# Fitting a nanobody to a carbohydrate diacid regulator

The surface this nanobody covers is a patch of helices and loop on the carbohydrate diacid regulator from Eubacteriales, whose sequence here may be a single domain. All structures and binding outcomes below are computed predictions, and none comes from an assay.

Target sequence: MGVKDQARSFKEAQVSLEVGKVFDTEKTIVRYDNLGIARLIYQLPTTLCEMFLREVFIKGSIDSLDKETLFTIQKFFENNLNVSETSRKLFVHRNTLVYRLEKIKKLTGLDLREFDHAIVFKVALMVKKYLTANPVKY

Starting nanobody (VHH, 117 residues): QVQLVESGGGLVQPGGSLRLSCAASRSVSSFYEVGWYRQAPGKERESVASHVKGGPPEYADSVKGRFTISRDNAKNTVYLQMNSLKPEDTAVYYCTTPDEDSFSASWGQGTQVTVSS

Predicted starting complex, target first:
């Protein structure tokens, strides 16, 4: 392994630590290879990320969603878009969760129960976290 | 935000009855959902009864036919009437009022129910 290869490996380790801090705060040690889609987003120009966030929501902005709303969305994603399981984890009736999902749809134009919309929303959340973080510079 | 205080728990013999109360700091008619949960030692908190505005009350299978959830607007209180109590009903009971608009929820401190001979 040459000096060039060692420098690249060190840089990759730094990126993994920064991406882990941004995208997965529950882990104490993060490997670059385990960050998946987050690694892809981390390589994007910030101007592209900003343009994406301006265009991805049919209406409203990701910045208008409060902490409790974002928590509900995270639980919904963690439970594979399953309304019944998510409502149990949130200690609410299924109808209350459906109402909240409809409110998110009214705010953003995206229905999280539709897979294509959920993908777009998840990527937007990851991009937003990337933009607001202070990643390690290269 | 909304404050909730549960009361009415106690020690009761099998087959007995208790009525739990949940006094709210805000009108109970304004709550979209009200619910009762319970947690027995060493077990996860589980739904007992819930009522969403515009629909019928719903109950866990283990308490259906024995428990009744209700709201009293004049007293600003949510009730859980518990009849035909069994030792399996022993738990701390909590009321909650999830907010459909603000994505938040309120919990009370809980009230202990012990069913024992």
């Amino acid at each position: 392994m040459g000096v060039k290869d060692q420098a690249r490996s060190f840089k990759e380790a730094q990126v993994s630590l920064e991406v882990g801090k941004v995208f997965d705060t529950e882990k104490t040690i993060v490997r670059y290879d385990n960050l998946g889609i987050a690694r892809l987003i981390y390589q994007l120009p910030t101007t592209l990320c900003e343009m994406f966030l301006r265009e991805v929501f049919i209406k409203g902005s990701i910045d208008s969603l409060d902490k409790e709303t974002l928590f509900t969305i995270q639980k919904f994603f963690e439970n594979n878009l399953n309304v019944s399981e998510t409502s149990r984890k949130l200690f609410v009736h299924r109808n209350t969760l459906v109402y909240r999902l409809e409110k998110i749809k009214k705010l953003t134009g995206l229905d999280l129960r539709e897979f294509d919309h959920a993908i777009v929303f998840k990527v937007a959340l990851m991009v937003k976290k990337y933009l607001t973080a202070n990643p390690v510079k290269y | 935000q909304v404050q909730l205080v549960e009361s009415g728990g106690g020690l009761v013999q099998p087959g007995g009855s208790l009525r739990l109360s949940c006094a709210a700091s805000r009108s109970v008619s304004s709550f979209y959902e009200v619910g009762w949960y319970r947690q027995a030692p060493g077990k996860e908190r589980e739904s007992v009864a819930s009522h969403v505005k515009g629909g019928p009350p719903e109950y866990a299978d283990s308490v259906k036919g024995r428990f009744t959830i209700s709201r009293d607007n004049a007293k600003n209180t949510v009730y859980l009437q518990m009849n035909s109590l069994k030792p399996e009903d022993t738990a701390v009971y909590y009321c909650t009022t999830p907010d459909e608009d603000s994505f938040s929820a309120s919990w009370g401190q809980g009230t202990q129910v012990t069913v024992s001979s």

Numbering runs sequentially along each chain, not by an antibody scheme. Initially, the binder's CDR1, CDR2 and framework meet the target around Phe91, Val92, His93 and Thr96, while CDR3 reaches helical residues including Glu68 and Arg100. Each step makes replacements in the binder, starting from the best design so far.

## Step 1

Problem: Is Glu58→Asp/Pro98→Lys/Asp99→Tyr/Glu100→Arg predicted to help or hinder binding?

Solution: It is a large predicted hindrance, and no reliable pose emerges. In the starting binder, which stays, Glu58 hydrogen-bonds to target His93 and Pro98 rests on target Val92. Shortening the first or charging the second could be costly, but four simultaneous replacements obscure the cause.

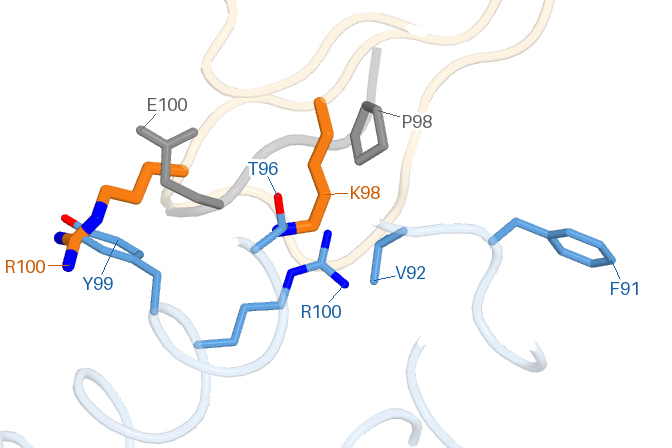
Pro98→Lys/Glu100→Arg on the earlier pose near target Val92, Tyr99 and Arg100, with old side chains gray, new ones orange and target residues blue. The close-ups each come from a single predicted structure, whose polar contacts are dashed; the text counts only contacts that most of the models share.

## Step 2

Problem: Does the model favor or disfavor Asp99→Arg/Phe103→Tyr for binding?

Solution: It disfavors the pair, leaving the pose uncertain. Binder Phe103 lies among target Glu68, Thr72, Arg100 and Lys103, where an added hydroxyl may not fit. The binder's new Arg99 might also repel target Arg100. The starting design stays.

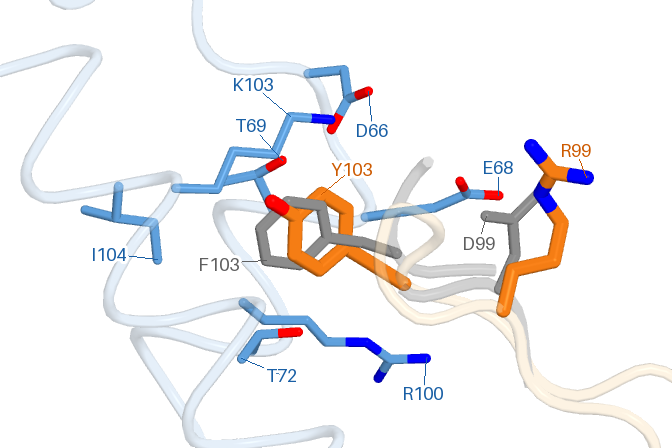
Asp99→Arg/Phe103→Tyr near target Glu68, Thr72, Arg100 and Lys103.

## Step 3

Problem: Is Tyr32→Arg/Glu100→Asp/Phe103→Ala/Ala105→Pro expected to improve binding, or to be a liability?

Solution: It improves predicted binding, and all four replacements carry forward. Binder Ala103 trades the ring's broad packing for contact with target Phe71 and backbone hydrogen bonds to target Glu68 and Arg100. Pro105 gains target Phe91, Arg32 meets target Tyr99 where tyrosine met Thr96, and Asp100 only grazes the surface. The backbone of binder Ser102 also bonds to target Arg100. CDR3 seems to reseat itself, though no single replacement can claim the credit.

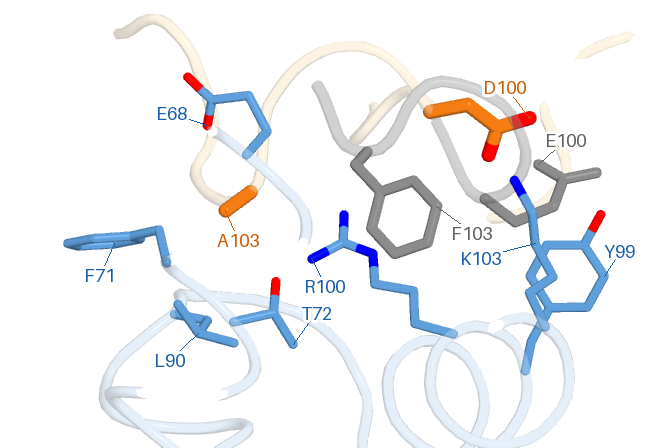
Phe103→Ala/Glu100→Asp near target Glu68, Phe71, Tyr99 and Arg100, with the old binder laid onto the new pose.

## Step 4

Problem: Does Glu33→Thr/Glu58→Arg/Asp99→Asn/Asp101→Ile give the target a stronger predicted partner?

Solution: No, a far weaker one in the model, with no dependable pose. Binder Glu33 hydrogen-bonds to the target's His93 backbone and Thr96, while Glu58 bonds to His93 and now forms a salt bridge with target Arg94. Losing these glutamates probably matters more than losing the two aspartates, which hardly reach the target.

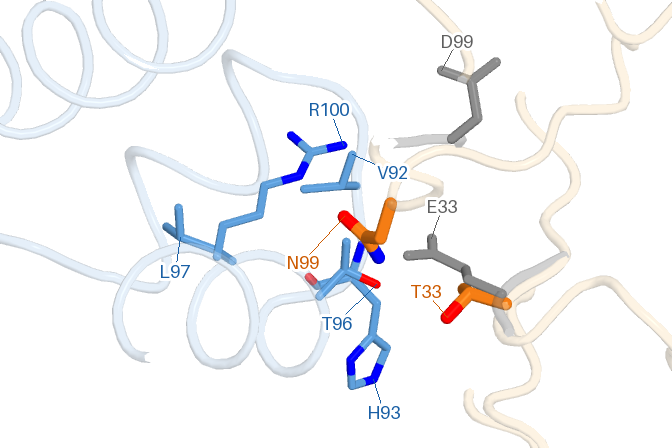
Glu33→Thr/Asp99→Asn on the earlier pose near target His93, Thr96 and Arg100.

## Step 5

Problem: In modelled binding, is Gly55→Phe an improvement or a regression?

Solution: Neither; it performs on par and is not kept. The new CDR2 ring reaches target Asn95, where glycine had no lasting contact. However, binder Tyr37 loses a hydrogen bond to the target's Val92 backbone, and binder Arg45 leaves target Phe91. Gain and losses may cancel.

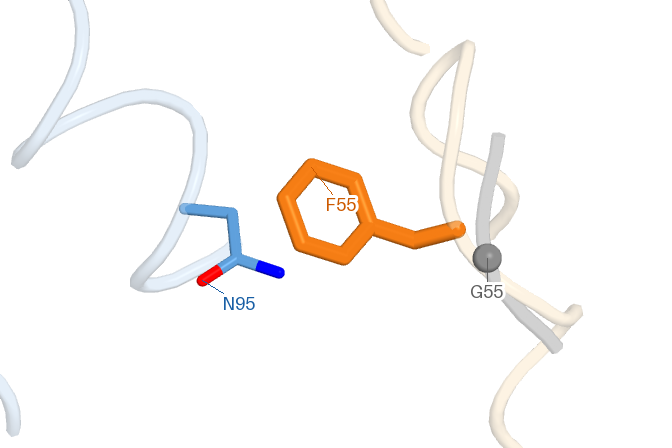
Gly55→Phe beside target Asn95.

## Step 6

Problem: Does Pro105→Phe hurt predicted binding?

Solution: Yes, it hurts predicted binding badly, and the binder has no convincing placement. Proline lies against target Phe91 and restricts the CDR3 backbone. Phenylalanine is also nonpolar, so the loss suggests that compactness or rigidity matters here. Proline stays.

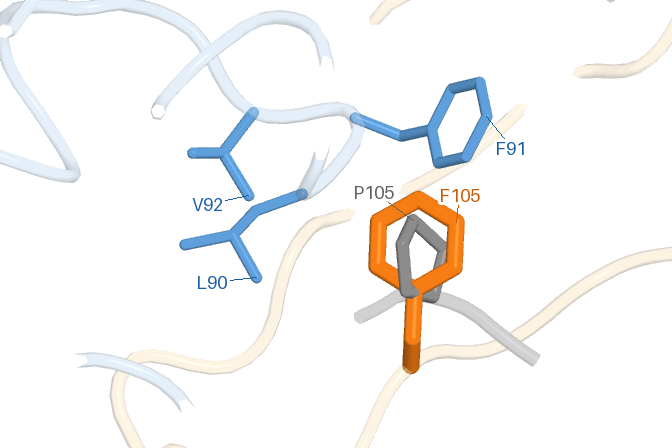
Pro105→Phe on the earlier pose near target Leu90, Phe91 and Val92.

## Step 7

Problem: What is the predicted verdict on Ser50→Thr: help, hindrance or neither?

Solution: Neither, really. Both CDR2 side chains merely brush target His93, so the extra methyl group appears to find little to do. Serine stays.

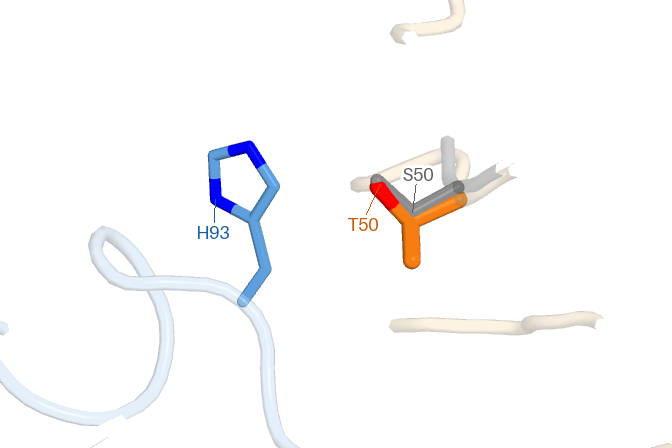
Ser50→Thr beside target His93.

## Step 8

Problem: Is Arg32→Met/Val52→Tyr/Asp99→Ala/Asp100→Asn predicted to favor binding or disfavor it?

Solution: Neither, it seems, and the set is not adopted. Binder Tyr52 keeps valine's contacts with target His93 and Asn95 and adds Thr96. Met32 loses arginine's contact with target Tyr99, and binder Tyr37 loses its bond to target Val92. Ala99 and Asn100 remain peripheral, suggesting that the aspartates they replace are dispensable.

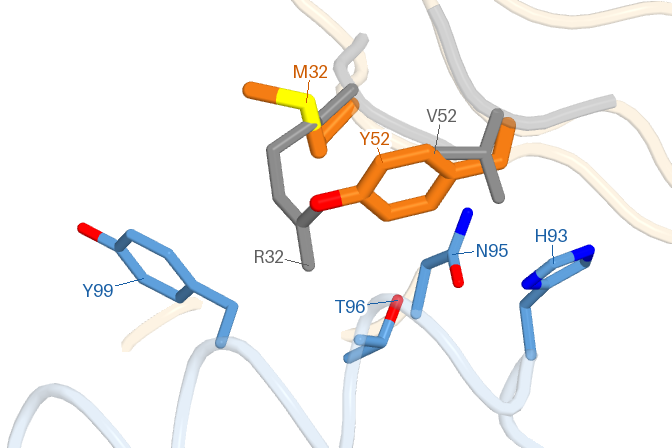
Val52→Tyr/Arg32→Met near target His93, Asn95, Thr96 and Tyr99.

## Step 9

Problem: Does Glu33→Ile improve computed binding, or is it a liability?

Solution: It is a severe predicted liability, with no trustworthy pose. Isoleucine could in principle pack on target Val92, but its side chain cannot make glutamate's hydrogen bonds to the target's His93 backbone and Thr96. This lone replacement points to binder Glu33 as a polar anchor, and it stays.

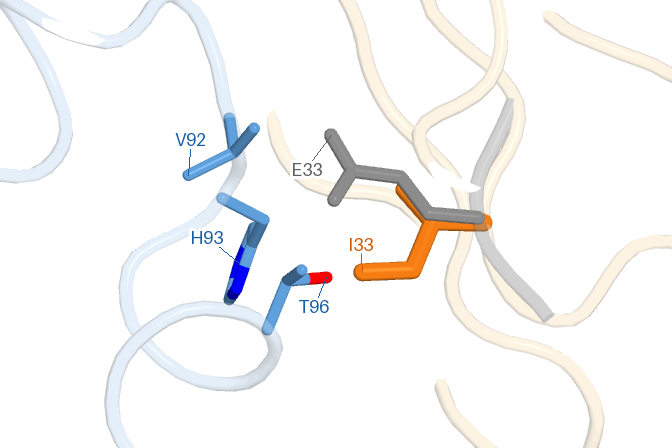
Glu33→Ile on the earlier pose near target Val92, His93 and Thr96.

## Step 10

Problem: Is Glu33→Ser/Val52→Leu/Ala103→Ser/Ser104→Phe expected to make a stronger partner than the best design so far?

Solution: No, the prediction is a much weaker one, without a settled pose. Serine at binder position 33 is polar but probably too short to bridge target His93 and Thr96. That fits steps 4 and 9, although the other replacements, including two near target Phe71, may contribute.

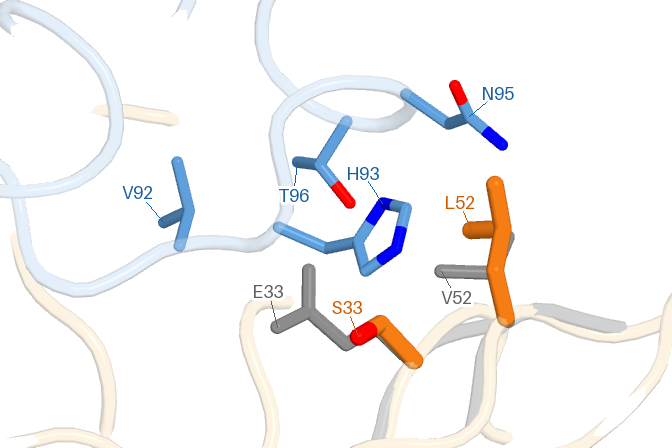
Val52→Leu/Glu33→Ser on the earlier pose near target His93, Asn95 and Thr96.

## Step 11

Problem: Is Asp101→Glu a predicted improvement or a regression?

Solution: Neither; predicted binding is on par. Both acids only skim target Glu68, so the longer side chain gains no useful partner. Aspartate stays.

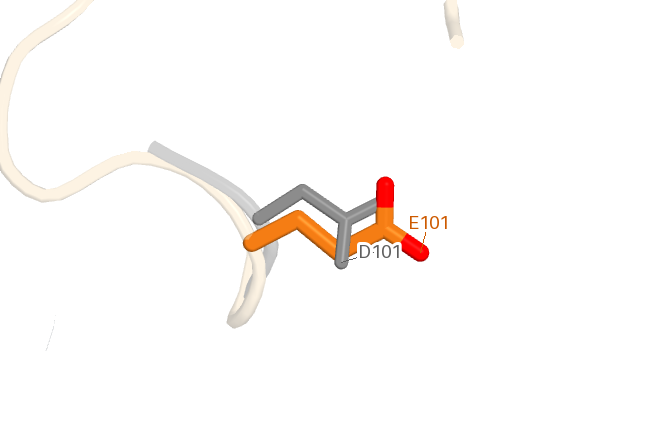
Asp101→Glu, with no target residue close enough to be drawn.

## Step 12

Problem: Does Arg32→Gln/Pro105→Met hurt the binder's modelled binding?

Solution: Yes, the predicted harm is large, and no firm pose remains. The pair replaces the binder residues touching target Tyr99 and Phe91. Since step 8 tolerates losing Arg32 and step 6 does not tolerate losing Pro105, the proline is the likelier cause. Both residues stay.

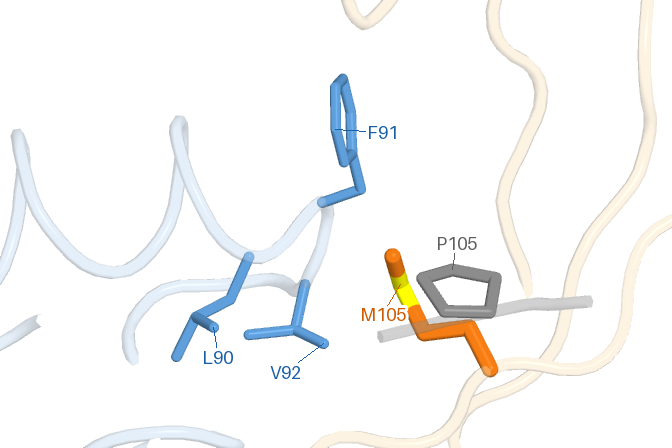
Pro105→Met on the earlier pose near target Leu90, Phe91 and Val92.

## Step 13

Problem: Would Ser102→Arg/Ser104→Leu be a predicted help or a hindrance?

Solution: A help, according to the model, and both carry forward. Binder Leu104 packs against target Phe71 and Leu90, which serine scarcely reaches. Binder Arg102 keeps the same backbone hydrogen bond to target Arg100. Covering the nonpolar patch plausibly explains the gain, though leucine is not tested alone.

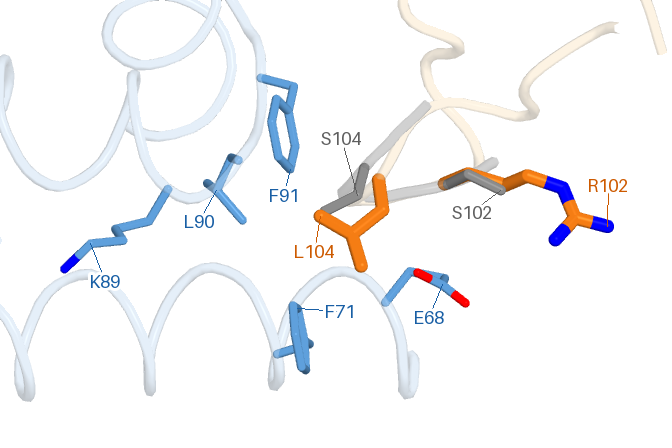
Ser104→Leu/Ser102→Arg near target Glu68, Phe71 and Leu90.

## Step 14

Problem: Do the predictions favor Arg32→Gly/Leu104→Trp or disfavor it?

Solution: They strongly disfavor it, offering no credible pose. Tryptophan may be too bulky for the space leucine occupies beside target Phe71 and Leu90. Glycine also removes the side chain that meets target Tyr99 and may loosen CDR1, so the blame cannot be assigned. Neither is kept.

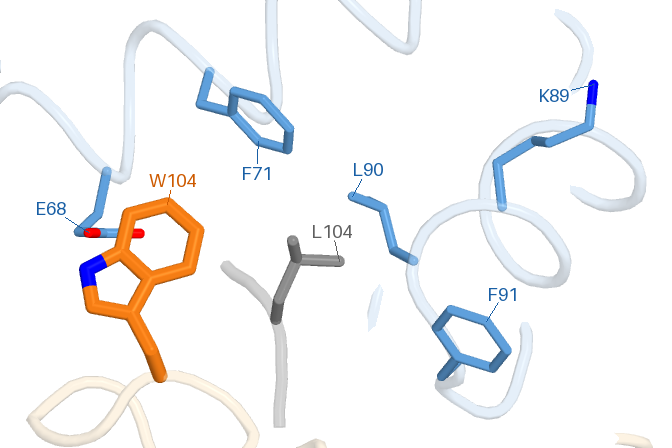
Leu104→Trp on the earlier pose near target Phe71, Leu90 and Phe91.

## Step 15

Problem: Is Pro98→Leu/Ala103→Ile likely to improve binding in the model, or to be a liability?

Solution: It is a major predicted liability and is dropped. Binder Ile103 packs on target Glu68, Phe71 and Arg100 but loses the backbone hydrogen bond to Glu68. Leu98 only grazes target Val92, and binder Leu104 loses target Phe71. The larger side chains may push CDR3 out of its seat.

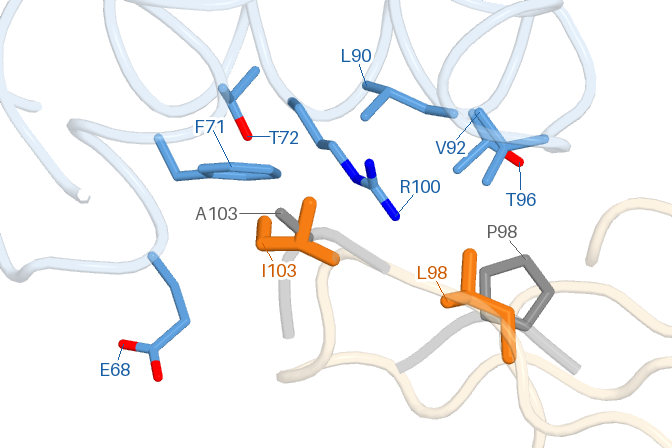
Ala103→Ile/Pro98→Leu near target Glu68, Phe71, Val92 and Arg100.

## Step 16

Problem: Does Pro98→Val give the target a stronger predicted partner?

Solution: Yes, a stronger partner in the model, and valine carries forward. Both residues pack on target Val92, so the contacts do not explain the gain. Valine may fit more snugly or relax the CDR3 backbone while remaining compact.

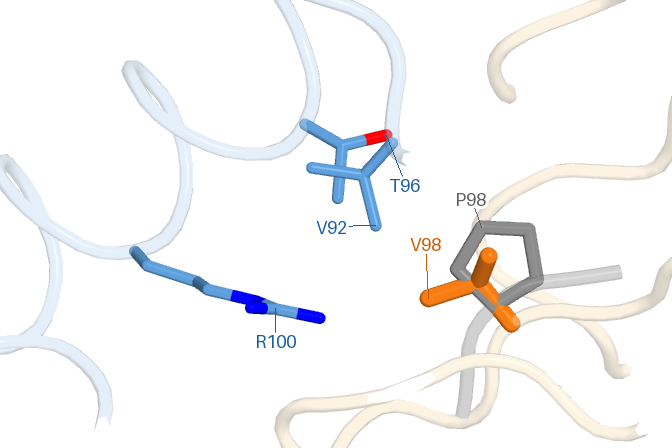
Pro98→Val near target Val92, Thr96 and Arg100.

## Step 17

Problem: For computed binding, is Arg32→Phe/Lys53→Arg/Asp100→Glu/Ala103→Gly an improvement or a regression?

Solution: A predicted regression, so it is not kept. Binder Gly103 loses alanine's contact with target Phe71 and its backbone bonds to target Glu68 and Arg100, while Leu104 shifts from target Leu90 toward Glu68. Phe32 packs on target Thr96 and Tyr99, as arginine now does, but lacks its hydrogen bond to Tyr99. Binder Glu100 gains such a bond, apparently too little to compensate, and position 53 stays out of contact.

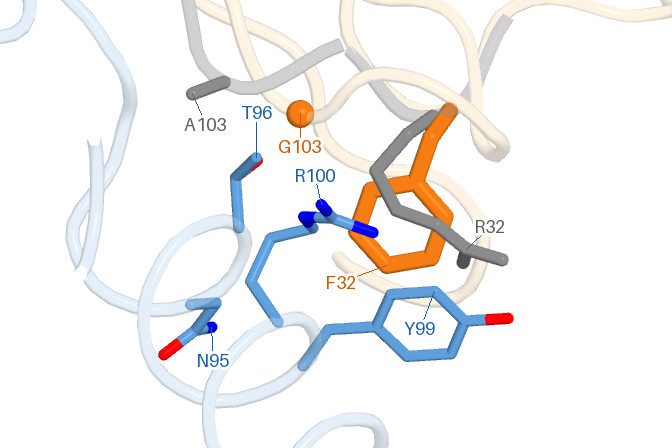
Ala103→Gly/Arg32→Phe near target Thr96, Tyr99 and Arg100, with the old binder laid onto the new pose.

## The resulting design

The best design overall comes from step 16. It carries Tyr32→Arg/Pro98→Val/Glu100→Asp/Ser102→Arg/Phe103→Ala/Ser104→Leu/Ala105→Pro, has a confidently modelled interface, and is predicted to bind far better than the start.

Final sequence: QVQLVESGGGLVQPGGSLRLSCAASRSVSSFREVGWYRQAPGKERESVASHVKGGPPEYADSVKGRFTISRDNAKNTVYLQMNSLKPEDTAVYYCTTVDDDRALPSWGQGTQVTVSS

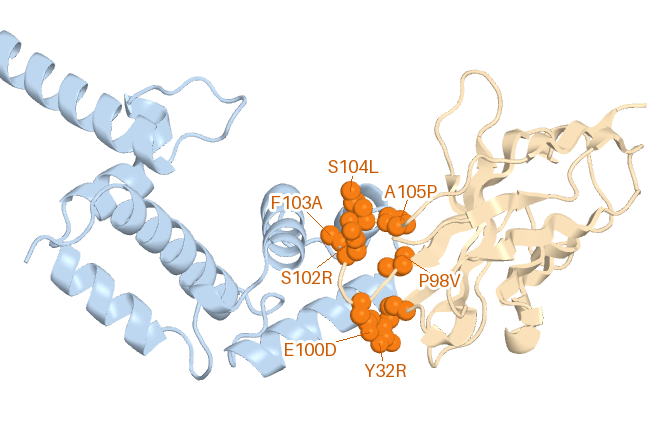
The whole final complex, with the target pale blue, the binder pale orange and side chains that differ from the start as orange spheres.

## What this target wants from a binder

Around target His93 and Thr96, the predictions favor polar side chains with reach. Binder Glu33 is the clearest case, supported by Glu58 at His93. Binder Val52 packs nearby, and Arg32 bonds to target Tyr99, though both appear more replaceable.

On the target's nonpolar residues, they favor modestly sized partners: binder Val98 on Val92, Leu104 on Phe71 and Leu90, and Pro105 on Phe91, alongside framework Tyr37 and Trp107. Alanine suits binder position 103, probably by touching target Phe71 while letting the CDR3 backbone bond to target Glu68 and Arg100.

The predictions argue against removing binder Glu33 or Pro105. Less certainly, since the evidence comes from combined replacements, they discourage leucine or lysine at binder position 98, aromatic rings at 104, and departing from alanine at 103. The replacements tried at binder positions 50, 55 and 101 bring no predicted gain.